# Designing a minibinder for a CopC domain protein

The target is a CopC domain-containing protein from Bradyrhizobium. Its binding site spans several strands and the adjoining loops, mixing hydrophobic, polar and charged side chains.

Target sequence: MKRFVFVLMAALIGTPSAVLPHAHLMRSTPQDGSRFSAPIEAIVLSFTEALEPLLINVTLFRDDKAVSGLSQPLLADNGRTVTISLPHLSAGLYTVSWNVVSIDGHRTEGKFKFVYWGP

Starting binder, 92 residues: QSSSRRRRAYAQFERDDTLYTVAFLTTRDGKYRLYIKIQEKNSGKNTLEIGPALYDREKLLEEGVEKLKEELGTDNVSIRLNPDNTLTVTVQ

A model of the two together, with the target as the first chain:
Amino acid sequence: MKRFVFVLMAALIGTPSAVLPHAHLMRSTPQDGSRFSAPIEAIVLSFTEALEPLLINVTLFRDDKAVSGLSQPLLADNGRTVTISLPHLSAGLYTVSWNVVSIDGHRTEGKFKFVYWGP
Amino acid sequence: QSSSRRRRAYAQFERDDTLYTVAFLTTRDGKYRLYIKIQEKNSGKNTLEIGPALYDREKLLEEGVEKLKEELGTDNVSIRLNPDNTLTVTVQ
């Protein structure tokens, strides 16, 4: 009869330090990789954490050129959702670059792309 | 609030067509962080520059000064965290 040996797993996986998760992008409108023919009026970004209002950075590129005329960020959903109104867009390939700081002080960033075909 | 575990101090200034926001934060882990947000008004370009997270407040402010000198192309920059928890940023 084999003895049961309780191996103490030295990898007792405690949650690595009870550090609050950084703000991660949960969803976006437009979605990454999406294509539209209808006009796009706003970028909407939803995060896992509330954000520092003064440290929200969102830049829209058409090809490699920044698009001017974006509104200031508008926060909702207890500071987790950012809405930025867009100017009239020409057809093209767009990249959204975002860079934010959670209320816990941690910075995160990301990019996504969409294609606007125009009317 | 009786607990002041997190401190936030902001200073904003404008130079040419660019708005700068300097933010001093104490994060939950007790470190200091300094962020510099740079908004170019005419191009629509925005960036957020970061320094390291440090326990040494004076060193963090020194690194923030060096970053602003680089961004502004001038050596006449200072950052001071005042006793009342406000930031003073001087650029000449």

All structures and outcomes here are model predictions, not experimental findings. Each variant edits the best binder so far, called the incumbent, and is compared with it. Residues belong to the binder unless identified as the target's.

## The binder's sheet and nearby loops

What does K45L, in the binder's fourth strand, do?

Result: The variant is a far better predicted binder and becomes the incumbent. Lys45 only grazes target Thr59 and Ala66, whereas leucine rests against target Phe61. Leu48 also gains contact with target Asn57. A hydrophobic side chain probably suits the aromatic ring better than a charged one.

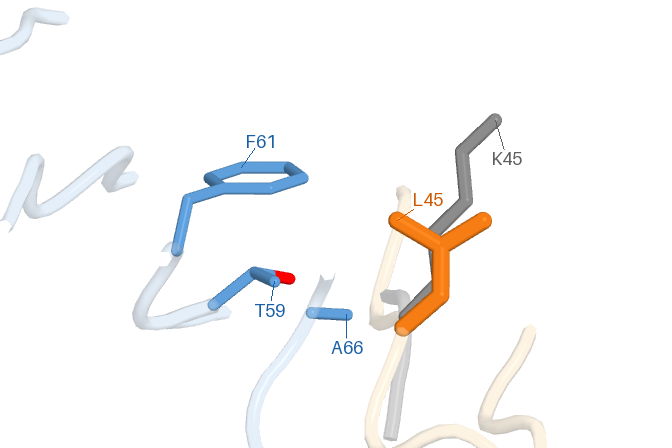
K45L beside target Thr59, Phe61 and Ala66, with the old side chain gray, the new one orange and target residues blue. The close-ups each come from a single predicted structure, whose polar contacts are dashed; only those that persist from model to model count as bonds in the text.

How does A23M+Y35T+S43A fare?

Result: The calculation strongly disfavors it. In the incumbent, Ala23 touches target Leu55, while Tyr35 lies against target Leu55, Val101 and Arg107 and hydrogen-bonds to the target backbone. Loop residue Ser43 makes little contact. The variant cannot be placed reliably, so crowding by methionine and loss of the tyrosine's contacts are only possible explanations.

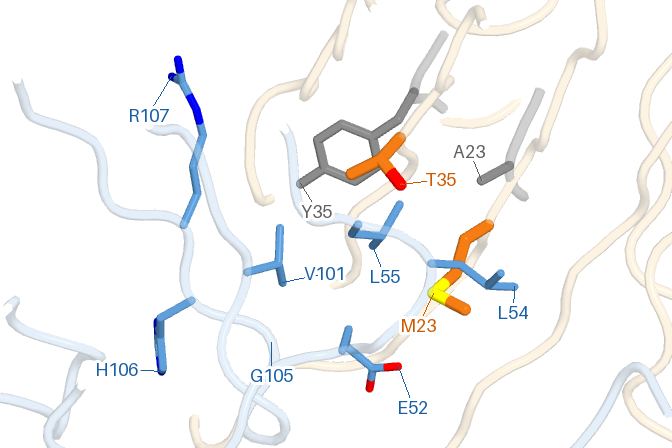
Y35T and A23M, with target residues including Leu55, Val101 and Arg107.

What follows from R28Q+Y35W?

Result: It is predicted to bind more weakly. On the third strand, tryptophan keeps the tyrosine's packing but loses its hydrogen bonds to the backbone of target Gly105 and Arg107. Gln28 gives up a salt bridge and a backbone hydrogen bond to target Asp104. Either set of polar losses could be responsible.

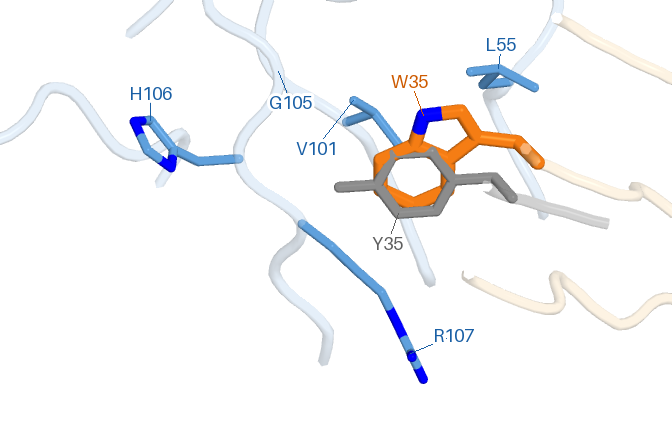
Y35W among target Leu55, Val101, Gly105, His106 and Arg107.

Does S2D, near the binder's N-terminus, matter?

Result: Predicted binding is about the same, and the edit is not kept. Neither serine nor aspartate makes lasting contact with the target.

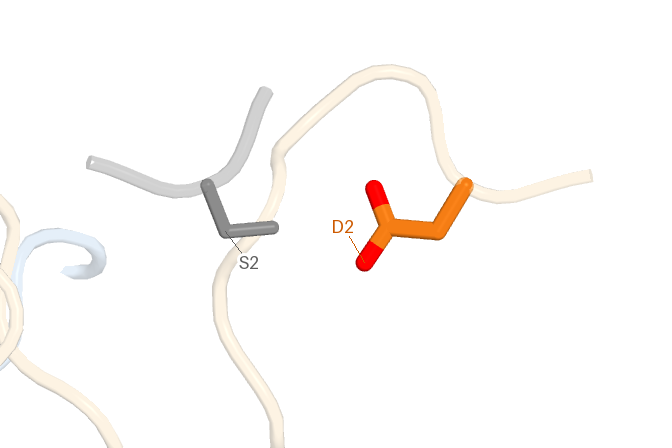
S2D, with the old binder laid onto the new pose and no target residue close enough to draw.

## Along the fourth strand

What is the effect of L45K+G51S?

Result: The pair is computed to be very unfavorable. Restoring lysine removes the contact with target Phe61, and the binder shifts. Position 51 has no steady partner before or after, so the reversal of K45L is the likelier cause.

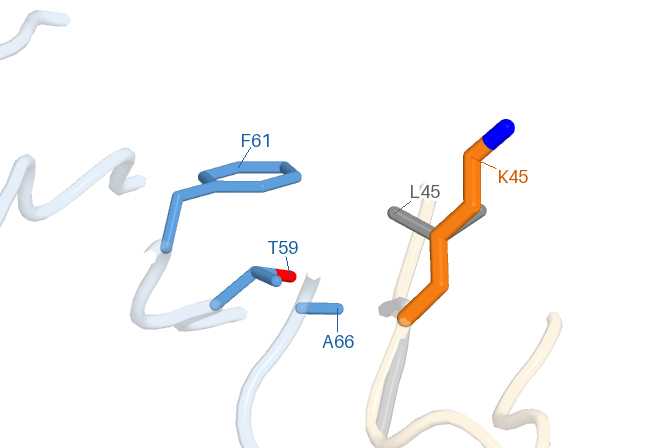
L45K near target Thr59, Phe61 and Ala66.

How does L48V, one branched side chain for another, compare?

Result: This is a much poorer predicted binder. Leu48 reaches target Asn57, Asn99 and Arg107, while valine holds none of them, and the pose moves. Hydrophobic character alone seems insufficient without leucine's extra reach.

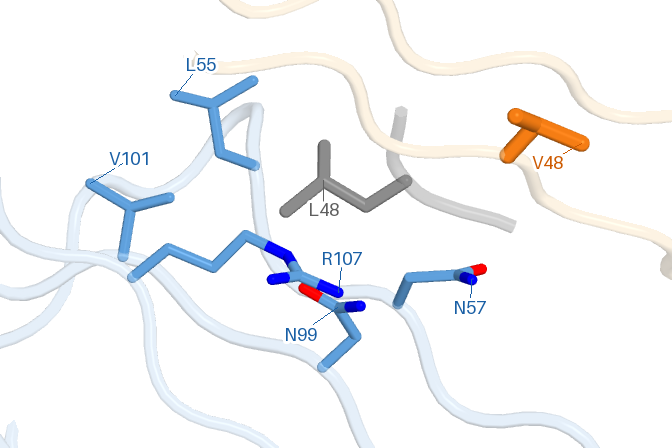
L48V, with target residues including Asn57, Asn99 and Arg107.

What happens with N46V?

Result: Binding is predicted to be far weaker. The main-chain hydrogen bond to target Thr59 survives, and valine touches target Asn57, but its nonpolar side chain cannot replace asparagine's hydrogen bond to the backbone of target Val58. That bond probably helps align the two strands.

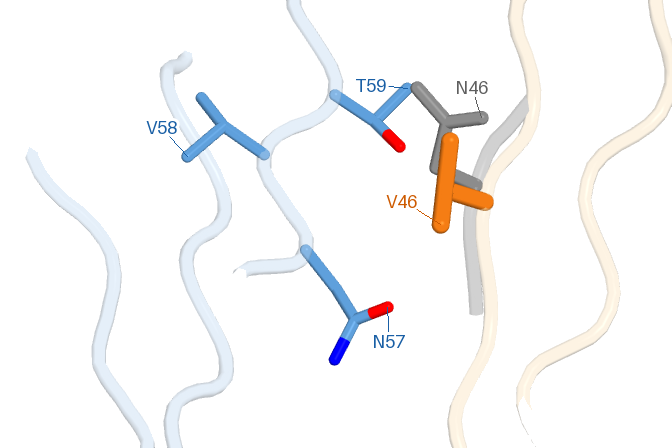
N46V alongside target Asn57, Val58 and Thr59.

## Across the face of the sheet

Where does R28K+R33P lead?

Result: It is disfavored by the calculation. Lys28 keeps the backbone hydrogen bond to target Asp104 but not the salt bridge, and Pro33 loses arginine's hydrogen bond to target His106. Proline may also disturb the third strand, though the two edits cannot be judged separately.

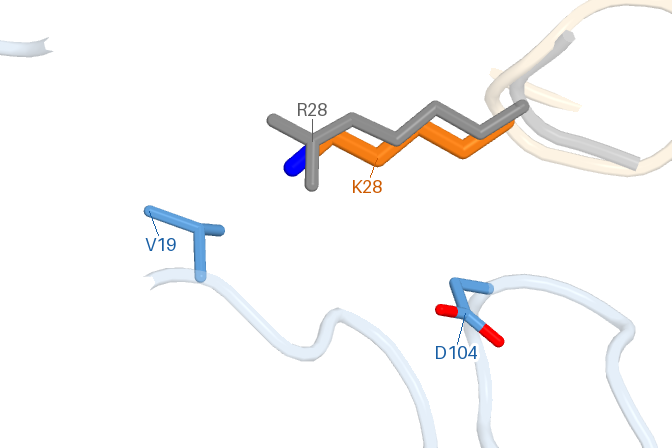
R28K with target Val19 and Asp104.

What comes of A23W+N46H?

Result: The variant is a far poorer predicted binder, with no dependable pose. It replaces the small alanine against target Leu55 and the asparagine bonded to target Val58. Either ring might fit badly, but there are no reliable new contacts to show this.

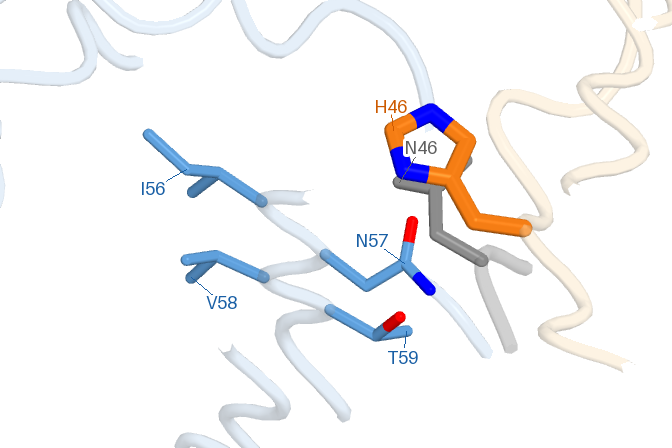
N46H with target Ile56, Asn57, Val58 and Thr59.

How does R33S+K37L+E62R perform?

Result: These edits are computed to be unfavorable. Leu37 lies against target Leu55 and Asn57 but cannot make lysine's hydrogen bonds to the backbone of target Leu54 and Ile56. Ser33 loses the bond to target His106, while helix position 62 stays off the interface. The missing hydrogen bonds may matter, but no single edit is isolated.

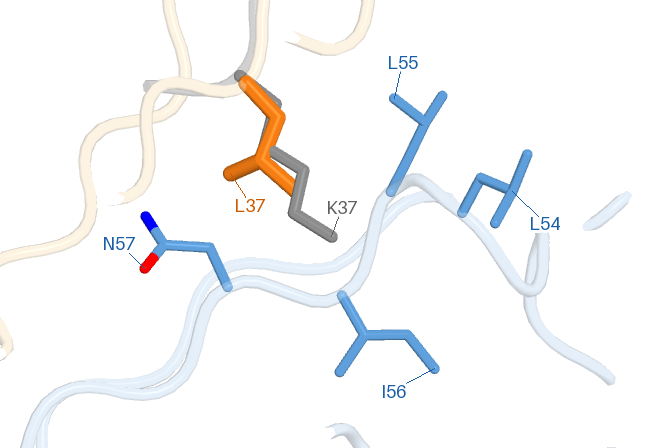
K37L beside target Leu54, Leu55, Ile56 and Asn57.

What does I50E, on the fourth strand, change?

Result: The variant is predicted to bind more tightly and replaces the incumbent. Glutamate preserves isoleucine's packing against target Arg107 and adds a salt bridge to it. The charge pairing apparently outweighs the loss of Tyr35's hydrogen bond to that arginine's backbone.

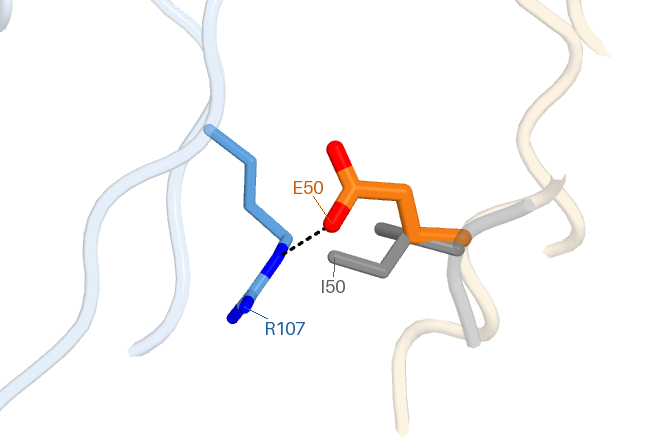
I50E next to target Arg107.

And what of L45V?

Result: The calculation disfavors it. Valine loses target Phe61 and merely brushes target Thr59 and Ala66, much as lysine does. This suggests that position 45 needs length as well as hydrophobicity.

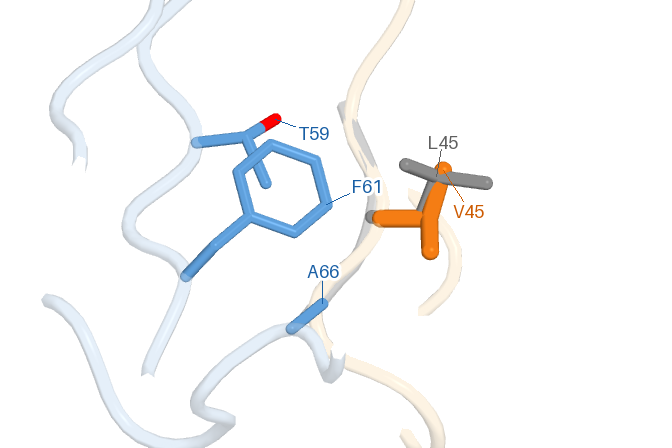
L45V with target Thr59, Phe61 and Ala66.

How does R8Q+K37S turn out?

Result: It is a better predicted binder, and both edits carry forward. On the first strand, Gln8 gives up a salt bridge to target Glu52. Ser37 trades lysine's packing and bonds to the target backbone for a hydrogen bond to target Asn57. Meanwhile, Tyr35 regains its bond to target Arg107, and Gln39 bonds to target Gln72. Smaller side chains may let the sheet settle, though neither edit can be credited alone.

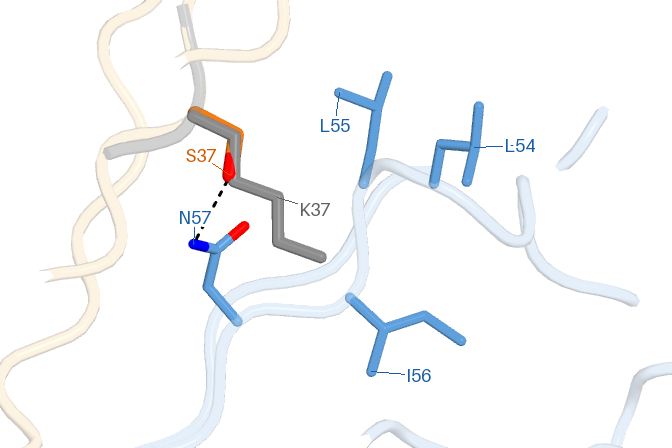
K37S beside target Leu54, Leu55, Ile56 and Asn57.

## The N-terminal loop and the sheet

What is the outcome of S2D+R7L+E62Q?

Result: The calculation favors the combination, making it the incumbent. Arg7 has no steady partner, but Leu7 leans on target Glu52, and neighboring Arg6 gains a main-chain hydrogen bond with target Ile103 and contact with target Gly105. Positions 2 and 62 remain off the interface. Since S2D alone is neutral in the earlier variant, R7L is a plausible, unproven driver.

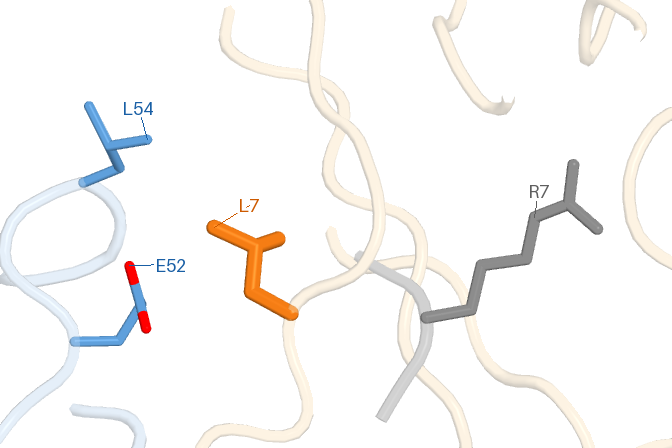
R7L near target Glu52 and Leu54, with the old binder laid onto the new pose.

What does L7R+R28Y+G44H do?

Result: It is predicted to bind much more weakly. His44 meets target Ser68, which glycine only skims, and Tyr28 hardly reaches target Asp104. The pose shifts, positions 5 and 7 lose target Glu52, and Arg6 loses its bond to target Ile103. Disruption of this loop may outweigh the new contacts.

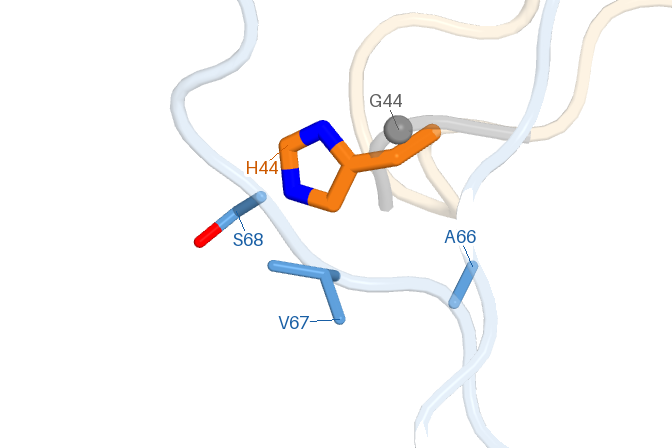
G44H by target Ala66, Val67 and Ser68.

How does L7R+S43G+E50I compare with the incumbent?

Result: This set is computed to be strongly unfavorable. The binder moves, and its N-terminal loop again loses contacts with target Glu52 and Ile103. Ile50 has neither packing nor a salt bridge with target Arg107, while Gly43 sheds only marginal contacts. Both reversals, at 7 and 50, probably contribute.

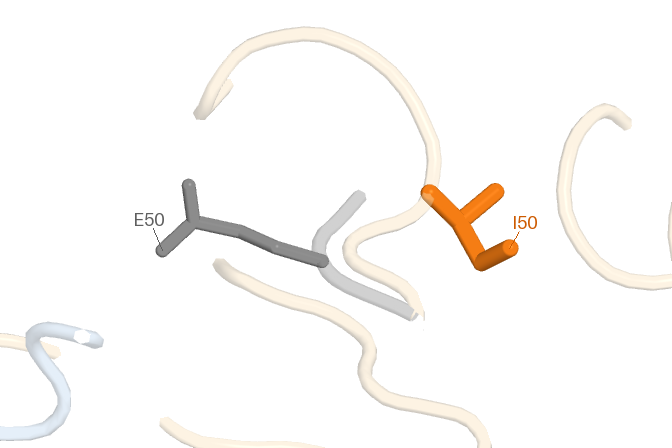
E50I, with the old binder laid onto the new pose and no target residue near enough to show.

What difference does S37D make?

Result: It gives a poorer predicted binder. Aspartate retains the hydrogen bond to target Asn57, so the local contacts do not explain the outcome. Farther away, Arg5 loses its salt bridge to target Glu52 as Arg6 gains one. A partly buried negative charge at 37 may be costly.

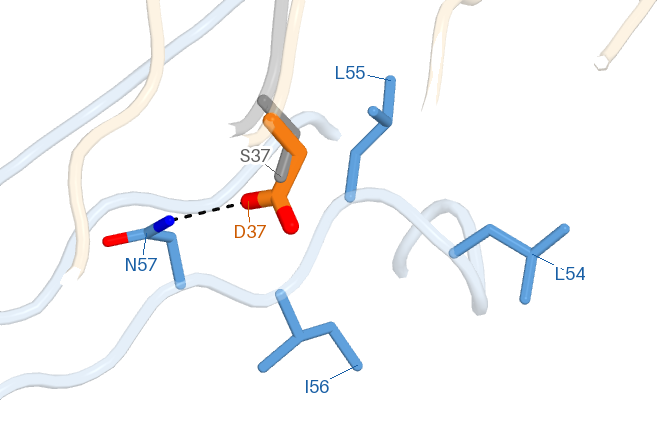
S37D with target Leu54, Leu55, Ile56 and Asn57.

What happens with R6A+A23S+L45F?

Result: The variant is disfavored by the calculation. Phe45 keeps target Phe61 and adds target Ala66. Ala6 preserves the main-chain bond to target Ile103 but loses target Gly105. Ser23 still touches target Leu55, though Leu48 no longer does. A hydroxyl may suit that hydrophobic spot poorly, but the contacts identify no clear cause.

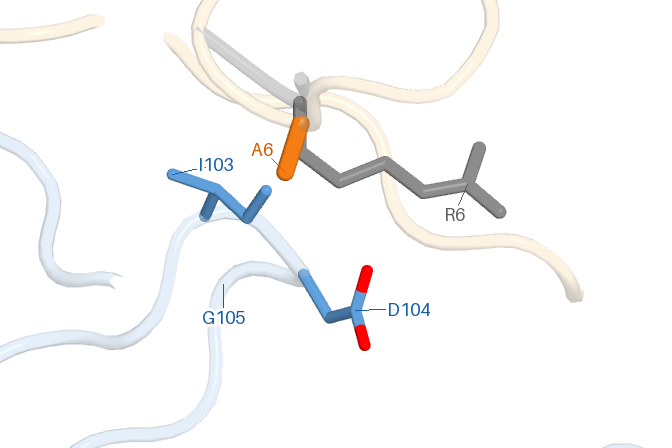
R6A near target Ile103, Asp104 and Gly105.

## The whole interface

The overall best design carries S2D+R7L+R8Q+K37S+K45L+I50E+E62Q. It is a far better predicted binder than the starting design, with a confidently modelled interface.

Final sequence: QDSSRRLQAYAQFERDDTLYTVAFLTTRDGKYRLYISIQEKNSGLNTLEEGPALYDREKLLQEGVEKLKEELGTDNVSIRLNPDNTLTVTVQ

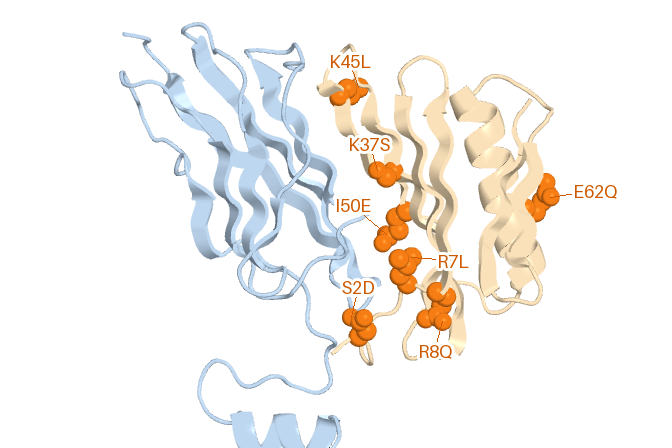
The final complex, with the target pale blue, the binder pale orange and side chains that differ from the start as orange spheres.

The predictions most clearly favor a well-matched fourth strand: leucine at 45 to reach target Phe61, asparagine at 46 to bond with the backbone of target Val58, leucine at 48 to span target Asn57, Asn99 and Arg107, and glutamate at 50 to pair with that arginine.

With less certainty, since most of these edits come in groups, they favor tyrosine at 35 for both packing and hydrogen bonding, small nonpolar alanine at 23 against target Leu55, small neutral serine at 37 for target Asn57, and leucine at 7 beside target Glu52.

They disfavor shortening the leucines at 45 and 48, removing the amide at 46, and placing lysine at 45 or aspartate at 37. Bulky residues at 23 also warrant caution, as neither variant carrying one yields a reliable pose.